# Changing a nanobody against an Acinetobacter surface-adhesin E family protein

The binder covers a face of an Acinetobacter surface-adhesin E family protein made of β-strands, neighbouring loops and a short stretch of helix. All structures and binding effects here are model predictions, and experiments might show otherwise.

Target sequence: MKNIILAGFLLGVIPASSHASDWMHVFDSDTDKYYIDLDSIKTVNGYNKDLIQVWYKMEVYNDIIKDGMGVGDKALVLYNIDCRKETMGVSQAIRYKGVNPLGNSLNVKVPDMRAVIPDTIGAETLDRACTIYKIQNE

Starting nanobody: EVQLVESGGGLVQPGGSLRLSCAASDYRVFFDAMGWYRQAPGKGREFVAAIIFVYWEFYADSVKGRFTISRDNSKNTVYLQMNSLRAEDTAVYYCAAGDGFFRGPTYWGQGTQVTVSS

Computed backbone of the complex, before any changes:
Amino acid sequence: MKNIILAGFLLGVIPASSHASDWMHVFDSDTDKYYIDLDSIKTVNGYNKDLIQVWYKMEVYNDIIKDGMGVGDKALVLYNIDCRKETMGVSQAIRYKGVNPLGNSLNVKVPDMRAVIPDTIGAETLDRACTIYKIQNE
Amino acid sequence: EVQLVESGGGLVQPGGSLRLSCAASDYRVFFDAMGWYRQAPGKGREFVAAIIFVYWEFYADSVKGRFTISRDNSKNTVYLQMNSLRAEDTAVYYCAAGDGFFRGPTYWGQGTQVTVSS
């Protein structure tokens, strides 16, 4: 038991991997729960401090889209977001069925940046990321 | 406001082809998904095909192998190539767009009539 406590220290330390462990739930749509990776938010390049990248995770809880994803499946999306222009685009996306990748991953070298529509999922996605980025760098 | 504008519907004989087009009136607006639904007389609106993040294509079982959804380089424009048309494909075809991953459509076009008849 005392040795298990030390193993518990090691297990606690092991799960503290920052690249995979700090998903924050930010909102829900009619189909998915949205999580942001707090540790992934960074600038895309050194020229534009308003242009950031961030990983989102979407977990399906209501399957109405007919895209081969069901309840409990997920997608990881790497968004490029311009917080000044309020535009966003997708640079990477991966879908999972359970733990297995579903189909080919999306990888776009130069994402097509487009304006978000007010009061939409896209606007919420941008706002949460830009707000958190500002807080992290203030 | 932002509108989806369909074109390309019409009358065609069984076995024929049509190409539908749909453009957002503001091509600078972010849409995660664009797609097509249809509604036959006396029936509910049903899913036909969608493109998510401009790359992932999905089809209803009833149209797989006959219909092809595609994207336009100019953005926010989606096409539906309909081949080997059948009488059962007769419907009003609606363009649809959504702004959230895995979310159902938020925006709808006015519809374009497709009639497959001898």
């Amino acid at each position: 038991m005392k040795n298990i406590i030390l193993a518990g220290f090691l297990l606690g330390v092991i799960p503290a991997s920052s690249h995979a462990s700090d998903w924050m739930h930010v909102f829900d749509s009619d189909t998915d729960k949205y999580y942001i990776d707090l540790d992934s938010i960074k600038t895309v390049n050194g020229y534009n401090k308003d242009l950031i990248q961030v990983w989102y995770k979407m977990e399906v809880y209501n399957d109405i889209i007919k895209d081969g994803m069901g309840v409990g499946d997920k997608a990881l999306v790497l968004y490029n977001i311009d917080c000044r222009k309020e535009t966003m685009g997708v640079s990477q996306a991966i879908r999972y069925k359970g733990v297995n990748p579903l189909g080919n991953s999306l990888n776009v070298k130069v994402p097509d940046m487009r304006a978000v529509i007010p009061d939409t999922i896209g606007a919420e996605t941008l706002d949460r990321a830009c707000t958190i980025y500002k807080i992290q760098n203030e | 406001e932002v509108q989806l504008v369909e074109s390309g519907g019409g009358l065609v004989q069984p076995g024929g082809s049509l190409r539908l087009s749909c453009a957002a009136s503001d091509y600078r607006v972010f849409f995660d998904a664009m797609g097509w639904y249809r509604q036959a007389p006396g029936k509910g609106r049903e899913f036909v095909a969608a493109i998510i993040f401009v790359y992932w294509e999905f089809y209803a079982d009833s149209v797989k192998g006959r219909f092809t959804i595609s994207r336009d380089n100019s953005k926010n424009t989606v096409y539906l190539q309909m081949n080997s048309l059948r009488a059962e494909d007769t419907a009003v075809y609606y363009c649809a767009a959504g702004d959230g991953f895995f979310r159902g459509p938020t925006y709808w076009g006015q519809g374009t009539q497709v009639t497959v008849s001898s």

Numbering is sequential along each chain, with no antibody scheme. Residues belong to the binder unless marked as the target's. Each design is built on and compared with the reference, the best design so far.

## I52E and T106D

Would I52E and T106D strengthen the grip on the target? Yes, predicted binding strengthens, making this design the reference. Neither old residue holds a steady contact. Now E52 in CDR2 forms a salt bridge with target R95, while D106 in CDR3 grazes target T120. The charge pair probably helps, though the pose also shifts.

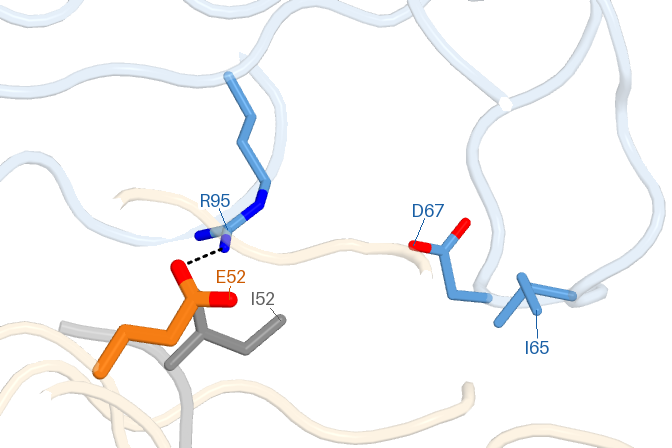
I52E near target I65, D67 and R95, with the old side chain gray, the new one orange and target residues blue. Each close-up shows one of several predicted models, with close polar atoms joined by dashes; the text goes by what most predictions agree on, which may be fewer bonds.

## R28N and A33R

Do R28N and A33R, in CDR1, leave binding intact? Yes, they are predicted to improve it and are carried forward. Neither old residue touches the target steadily. N28 brushes target R114 and A115, and R33 pairs with target D67, plausibly outweighing repulsion from nearby target R95.

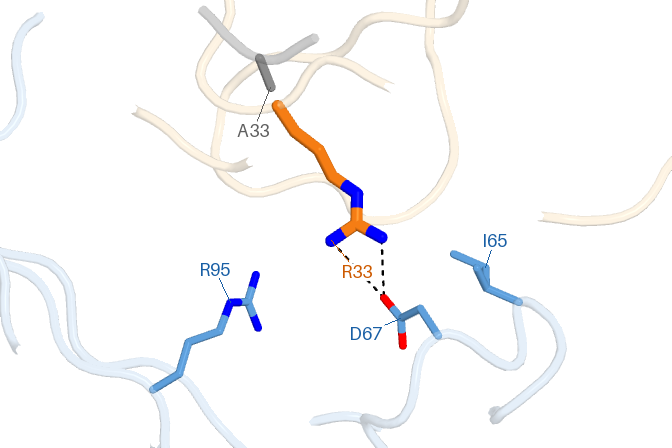
A33R near target I65, D67 and R95.

## F30W and R33N

Do F30W and R33N weaken or strengthen binding? They weaken it greatly in the model. W30 rests against target R114 as F30 does, but short, neutral N33 loses the salt bridge to target D67, a likely cost.

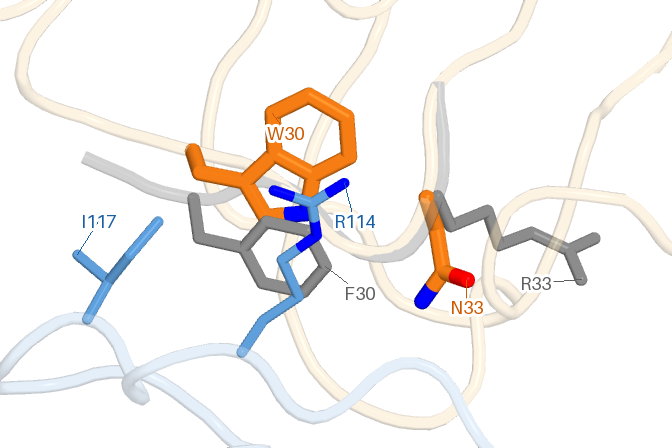
F30W and R33N near target R114 and I117, with the old binder laid onto the new pose.

## Y27Q and R103I

Would Y27Q and R103I tighten the grip? No, the predicted grip is far weaker. Q27 loses a faint contact with target R114. In CDR3, R103 forms salt bridges with target D32 and D67, whereas I103 lies against target S29 and I121. Giving up those charge pairs may hurt this version of the loop.

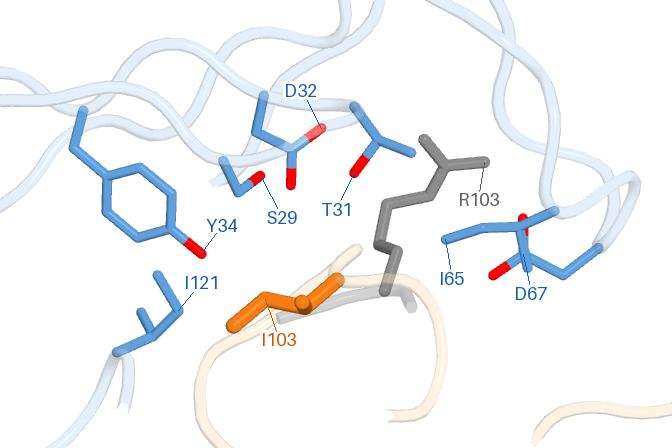
R103I near target D32, D67, S29 and I121.

## N28M and F30E

Does binding survive N28M and F30E intact? No, it is expected to suffer badly. M28 loses light contact with target R114 and A115. E30 keeps the packing against target R114 and adds a salt bridge, which apparently cannot offset losing the aromatic ring, the asparagine or both.

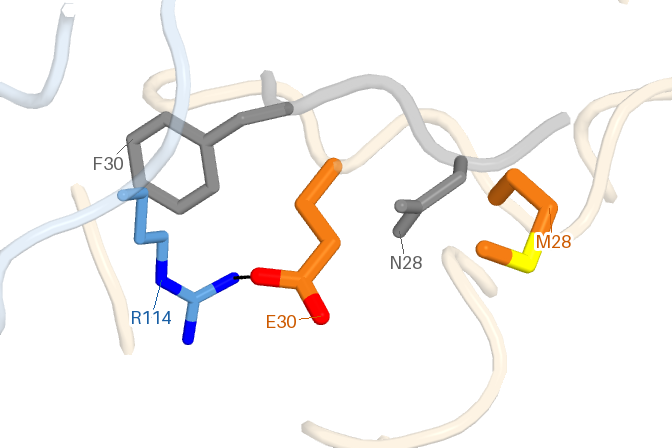
F30E and N28M near target R114, with the old binder laid onto the new pose.

## Y59F and R103M

Do Y59F and R103M weaken or strengthen binding? Predicted binding weakens sharply. Position 59 in CDR2 only skims target D67 either way. Uncharged M103 trades the salt bridges to target D32 and D67 for packing on target I121, the likelier source of the loss.

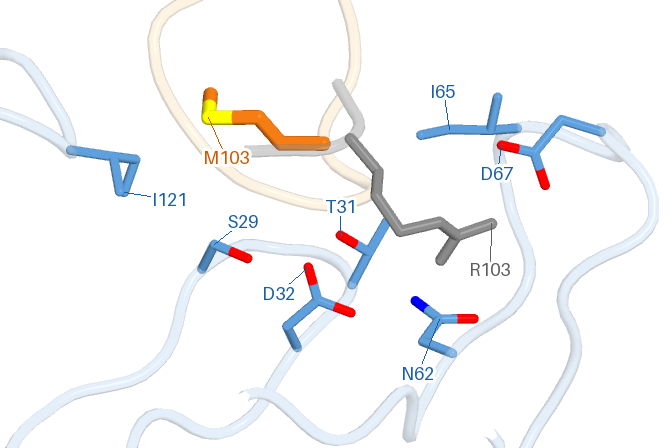
R103M near target D32, D67 and I121.

## D32V and Y107R

Would D32V and Y107R strengthen the hold? No, the modelled hold is much weaker. Binder position 32 has no steady contact before or after. In CDR3, Y107 lies against target I117, which R107 hardly reaches. Lost hydrophobic contact may contribute, but explains so large a drop poorly.

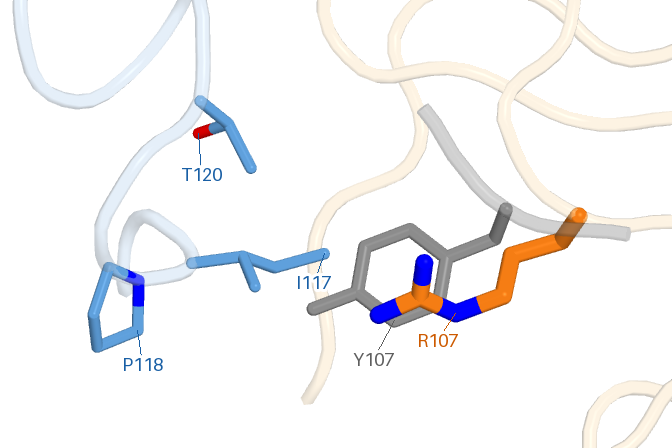
Y107R near target I117, P118 and T120.

## D99S, F101L, F102G and G104T

Do D99S, F101L, F102G and G104T leave binding intact? Yes, predicted binding improves, and this design becomes the reference. S99 keeps hydrogen bonds to target T120 and G122 and adds a backbone bond to the latter. L101 gives up packing on target M58, V77 and A93, G102 gives up packing on target S29 and I121, and position 104 stays in light contact.

Meanwhile, F30 settles against target Y79, M88 and G89. A slimmer CDR3 may let CDR1 seat better, though no change can be credited alone.

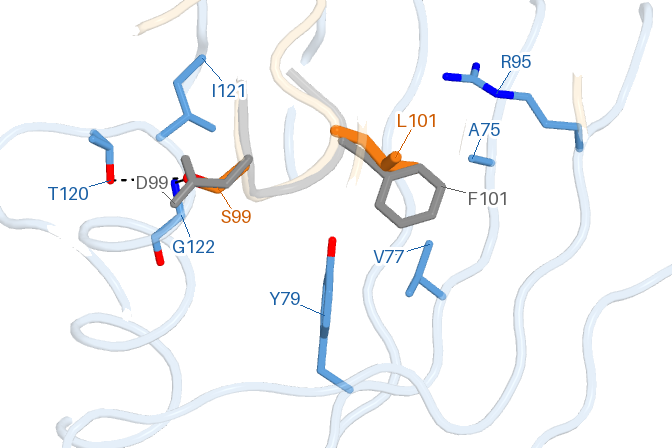
F101L and D99S near target V77, Y79, T120 and G122.

## D32R, Y55P, S99N and L101F

Do D32R, Y55P, S99N and L101F weaken or strengthen binding? They are predicted to weaken it greatly. R32 loses a hydrogen bond to target Y79 and brings positive charge near target R114. N99 loses the bonds to target T120 and G122, and P55 loses faint contacts around target S105. These losses seem to outweigh the packing F101 gains on the target's strands.

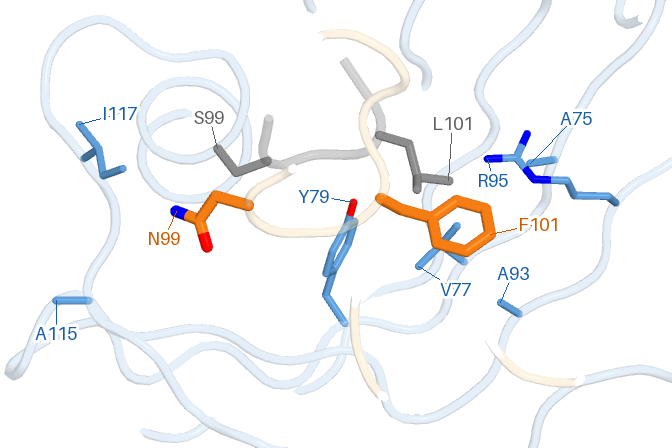
L101F and S99N near target V77, Y79, A115 and I117.

## Y55P, L101F and R103S

Would Y55P, L101F and R103S strengthen the grip? No, predicted binding stays roughly level, and the reference stands. P55 again lacks steady contact, while F101 presses on target M58 and V77. S103 replaces the salt bridges with a backbone hydrogen bond to target T31.

R103 is therefore replaceable here, perhaps because F101 compensates. This result also points to D32R or S99N for the previous design's drop.

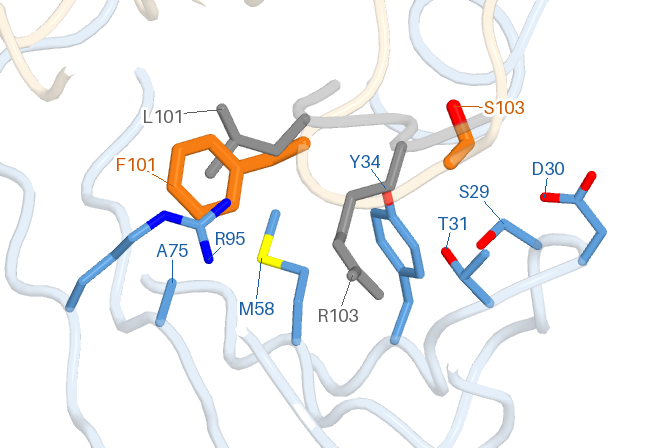
R103S and L101F near target T31, Y34 and M58.

## Y55V, F58H, S99A and T104I

Do Y55V, F58H, S99A and T104I leave binding intact? No, they impair it in the model. V55 gains packing on target L106, and I104 on target D30, T31 and I65. However, H58 in CDR2 loses contact with target R95, and A99, lacking a hydroxyl, keeps only its backbone bond to target G122. These losses probably dominate.

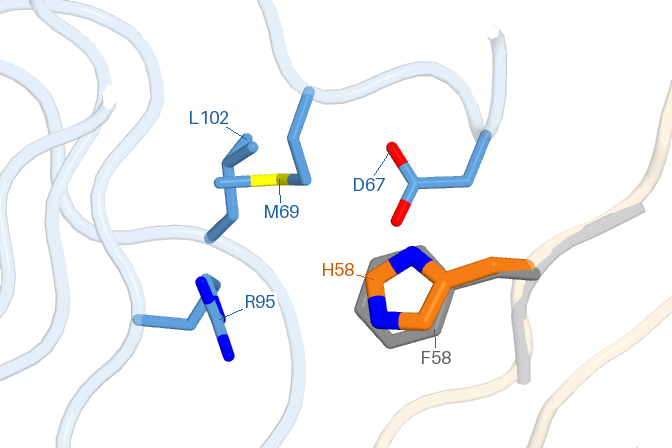
F58H near target D67, M69 and R95.

## F31I, F58Y and P105A

Do F31I, F58Y and P105A weaken or strengthen binding? They strengthen predicted binding, giving a new reference. Positions 31 and 105 have no steady contact before or after. Y58 still lies against target M69 and now hydrogen-bonds to target R95, so its added hydroxyl is the most visible explanation.

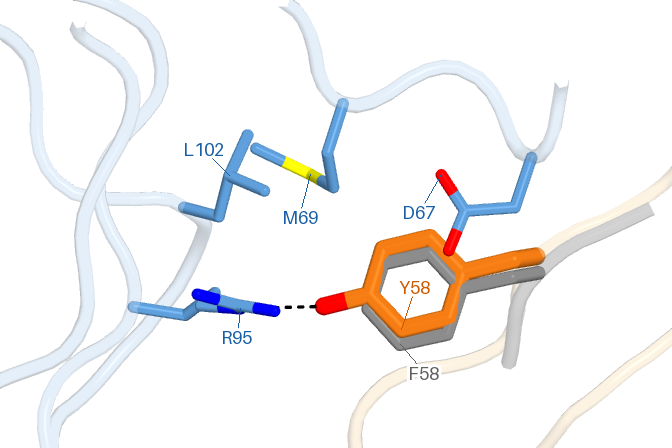
F58Y near target D67, M69 and R95.

## N28H and G100P

Would N28H and G100P firm up the grip? No, it is predicted to weaken sharply. H28 preserves the backbone bond to target A115. P100 loses glycine's backbone bond to target Y34, and S99 lets go of target T120. Rigid proline may distort this part of CDR3.

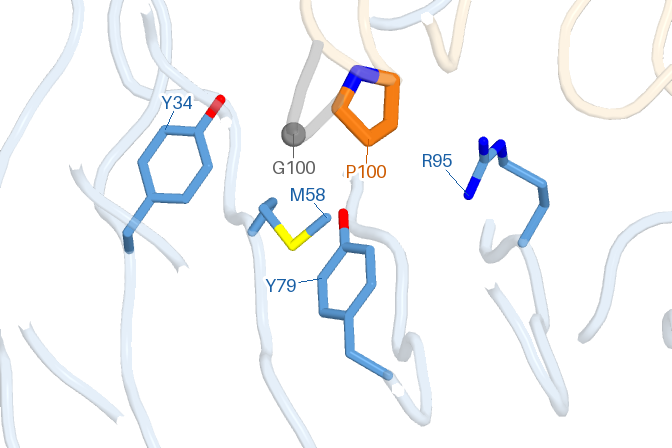
G100P near target Y34, M58 and Y79, with the old binder laid onto the new pose.

## F30E, L101I, G102D and D106R

Is binding intact after F30E, L101I, G102D and D106R? No, modelled binding falls steeply. I101 meets target M58, D102 meets target I121, and R106 adds a hydrogen bond to the backbone of target D119. But E30 loses the ring's packing on target Y79, G89 and V90, suggesting that a charge suits this largely nonpolar patch poorly.

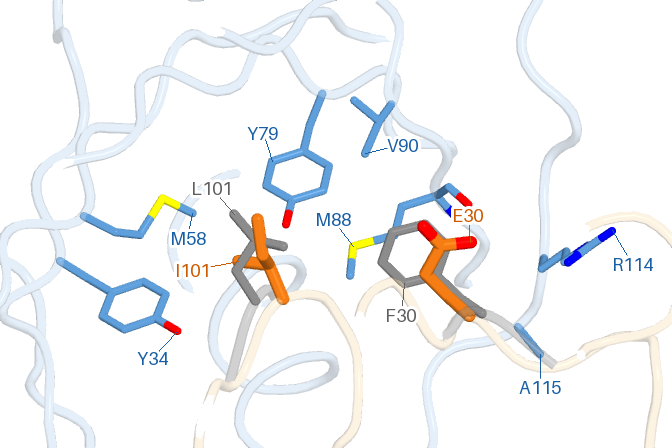
F30E and L101I near target M58, Y79, M88 and V90.

## Y58L, L101N and D106T

Do Y58L, L101N and D106T weaken or strengthen binding? Predicted binding is far weaker. L58 loses both the packing on target M69 and the bond to target R95. Polar N101 moves from the target's strands to its I121, and T106 loses touch with target T120. Any of these could contribute.

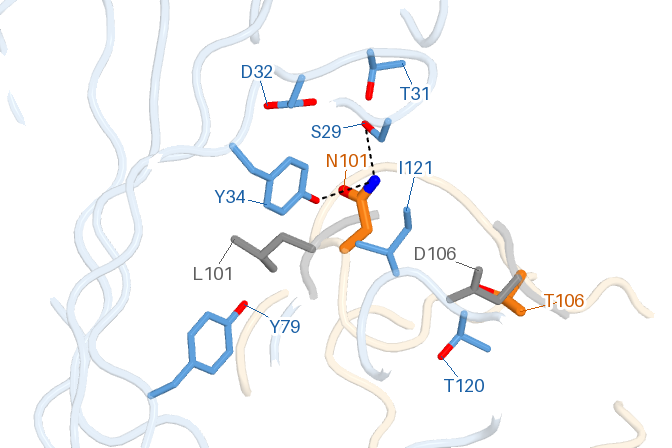
L101N and D106T near target Y79, T120 and I121.

## S99L and R103N

Would S99L and R103N strengthen the grip? No, the model shows a much weaker one. L99 loses serine's bonds to target T120 and G122. N103 lies against target I64 and I65 without arginine's salt bridges. The pose shifts, perhaps because both CDR3 anchors go together.

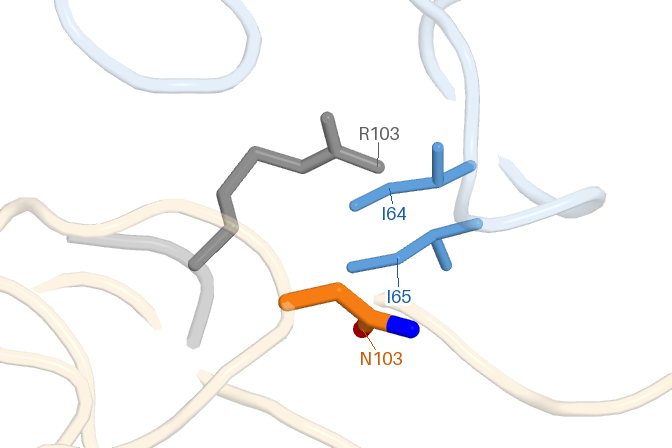
R103N near target I64 and I65, with the old binder laid onto the new pose.

## G102R, R103S and T104Y

Do G102R, R103S and T104Y leave binding intact? No, they are predicted to impair it. R102 takes over the salt bridges to target D32 and D67, S103 moves to target I121, and Y104 goes from grazing target I65 to packing on it. However, E52 loses its pairing with target R95, so relocating the arginine may disturb neighbouring contacts.

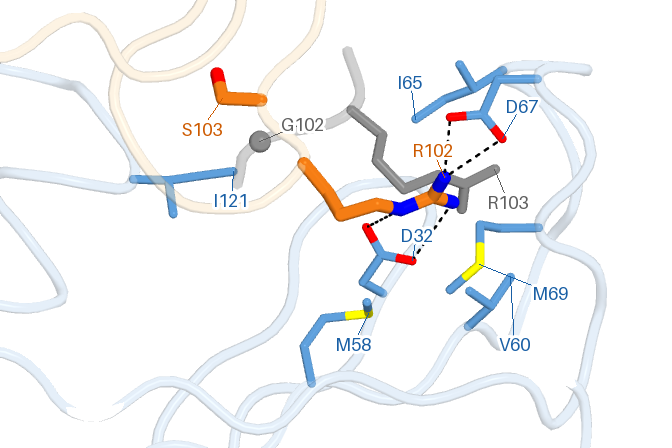
R103S and G102R near target D32, D67 and I121.

## What this target wants from a binder

The best design is the reference reached with F31I, F58Y and P105A. It also carries R28N, A33R, I52E, D99S, F101L, F102G, G104T and T106D. Its predicted binding is far better than the starting design's, and its interface is modelled with confidence.

Final nanobody: EVQLVESGGGLVQPGGSLRLSCAASDYNVFIDRMGWYRQAPGKGREFVAAIEFVYWEYYADSVKGRFTISRDNSKNTVYLQMNSLRAEDTAVYYCAAGSGLGRTADYWGQGTQVTVSS

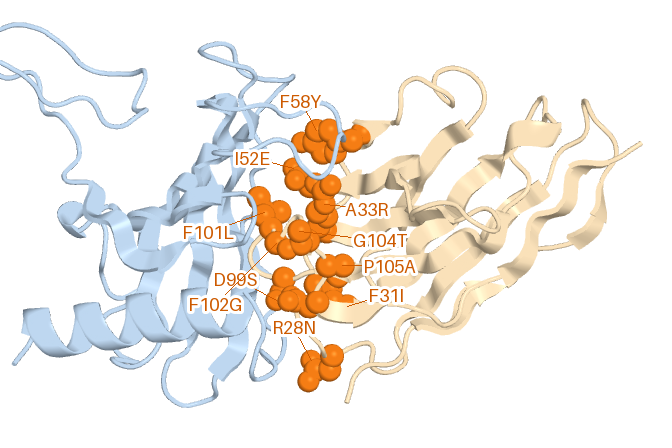
The final complex, with the target pale blue, the binder pale orange and side chains that differ from the start as orange spheres.

The predictions favor hydrophobic packing bordered by matched polar groups, though changes made in groups leave individual credit uncertain. F30 covers target Y79, M88 and V90, while the unchanged F53 and W56 cover target A93 and L106. Acidic E52 and the hydroxyl-bearing ring of Y58 engage target R95, and aspartate at binder position 32 bonds to target Y79.

Arginine at 33 complements target D67. Arginine at 103 pairs with target D32 and D67, although serine is tolerated there alongside P55 and F101. Elsewhere in CDR3, the predictions favor a small hydrogen-bonding serine at 99 and glycines at 100 and 102.

They argue against glutamate at 30, arginine at 32, proline at 100, losing the ring at 58, and greasy side chains at 99 or 103.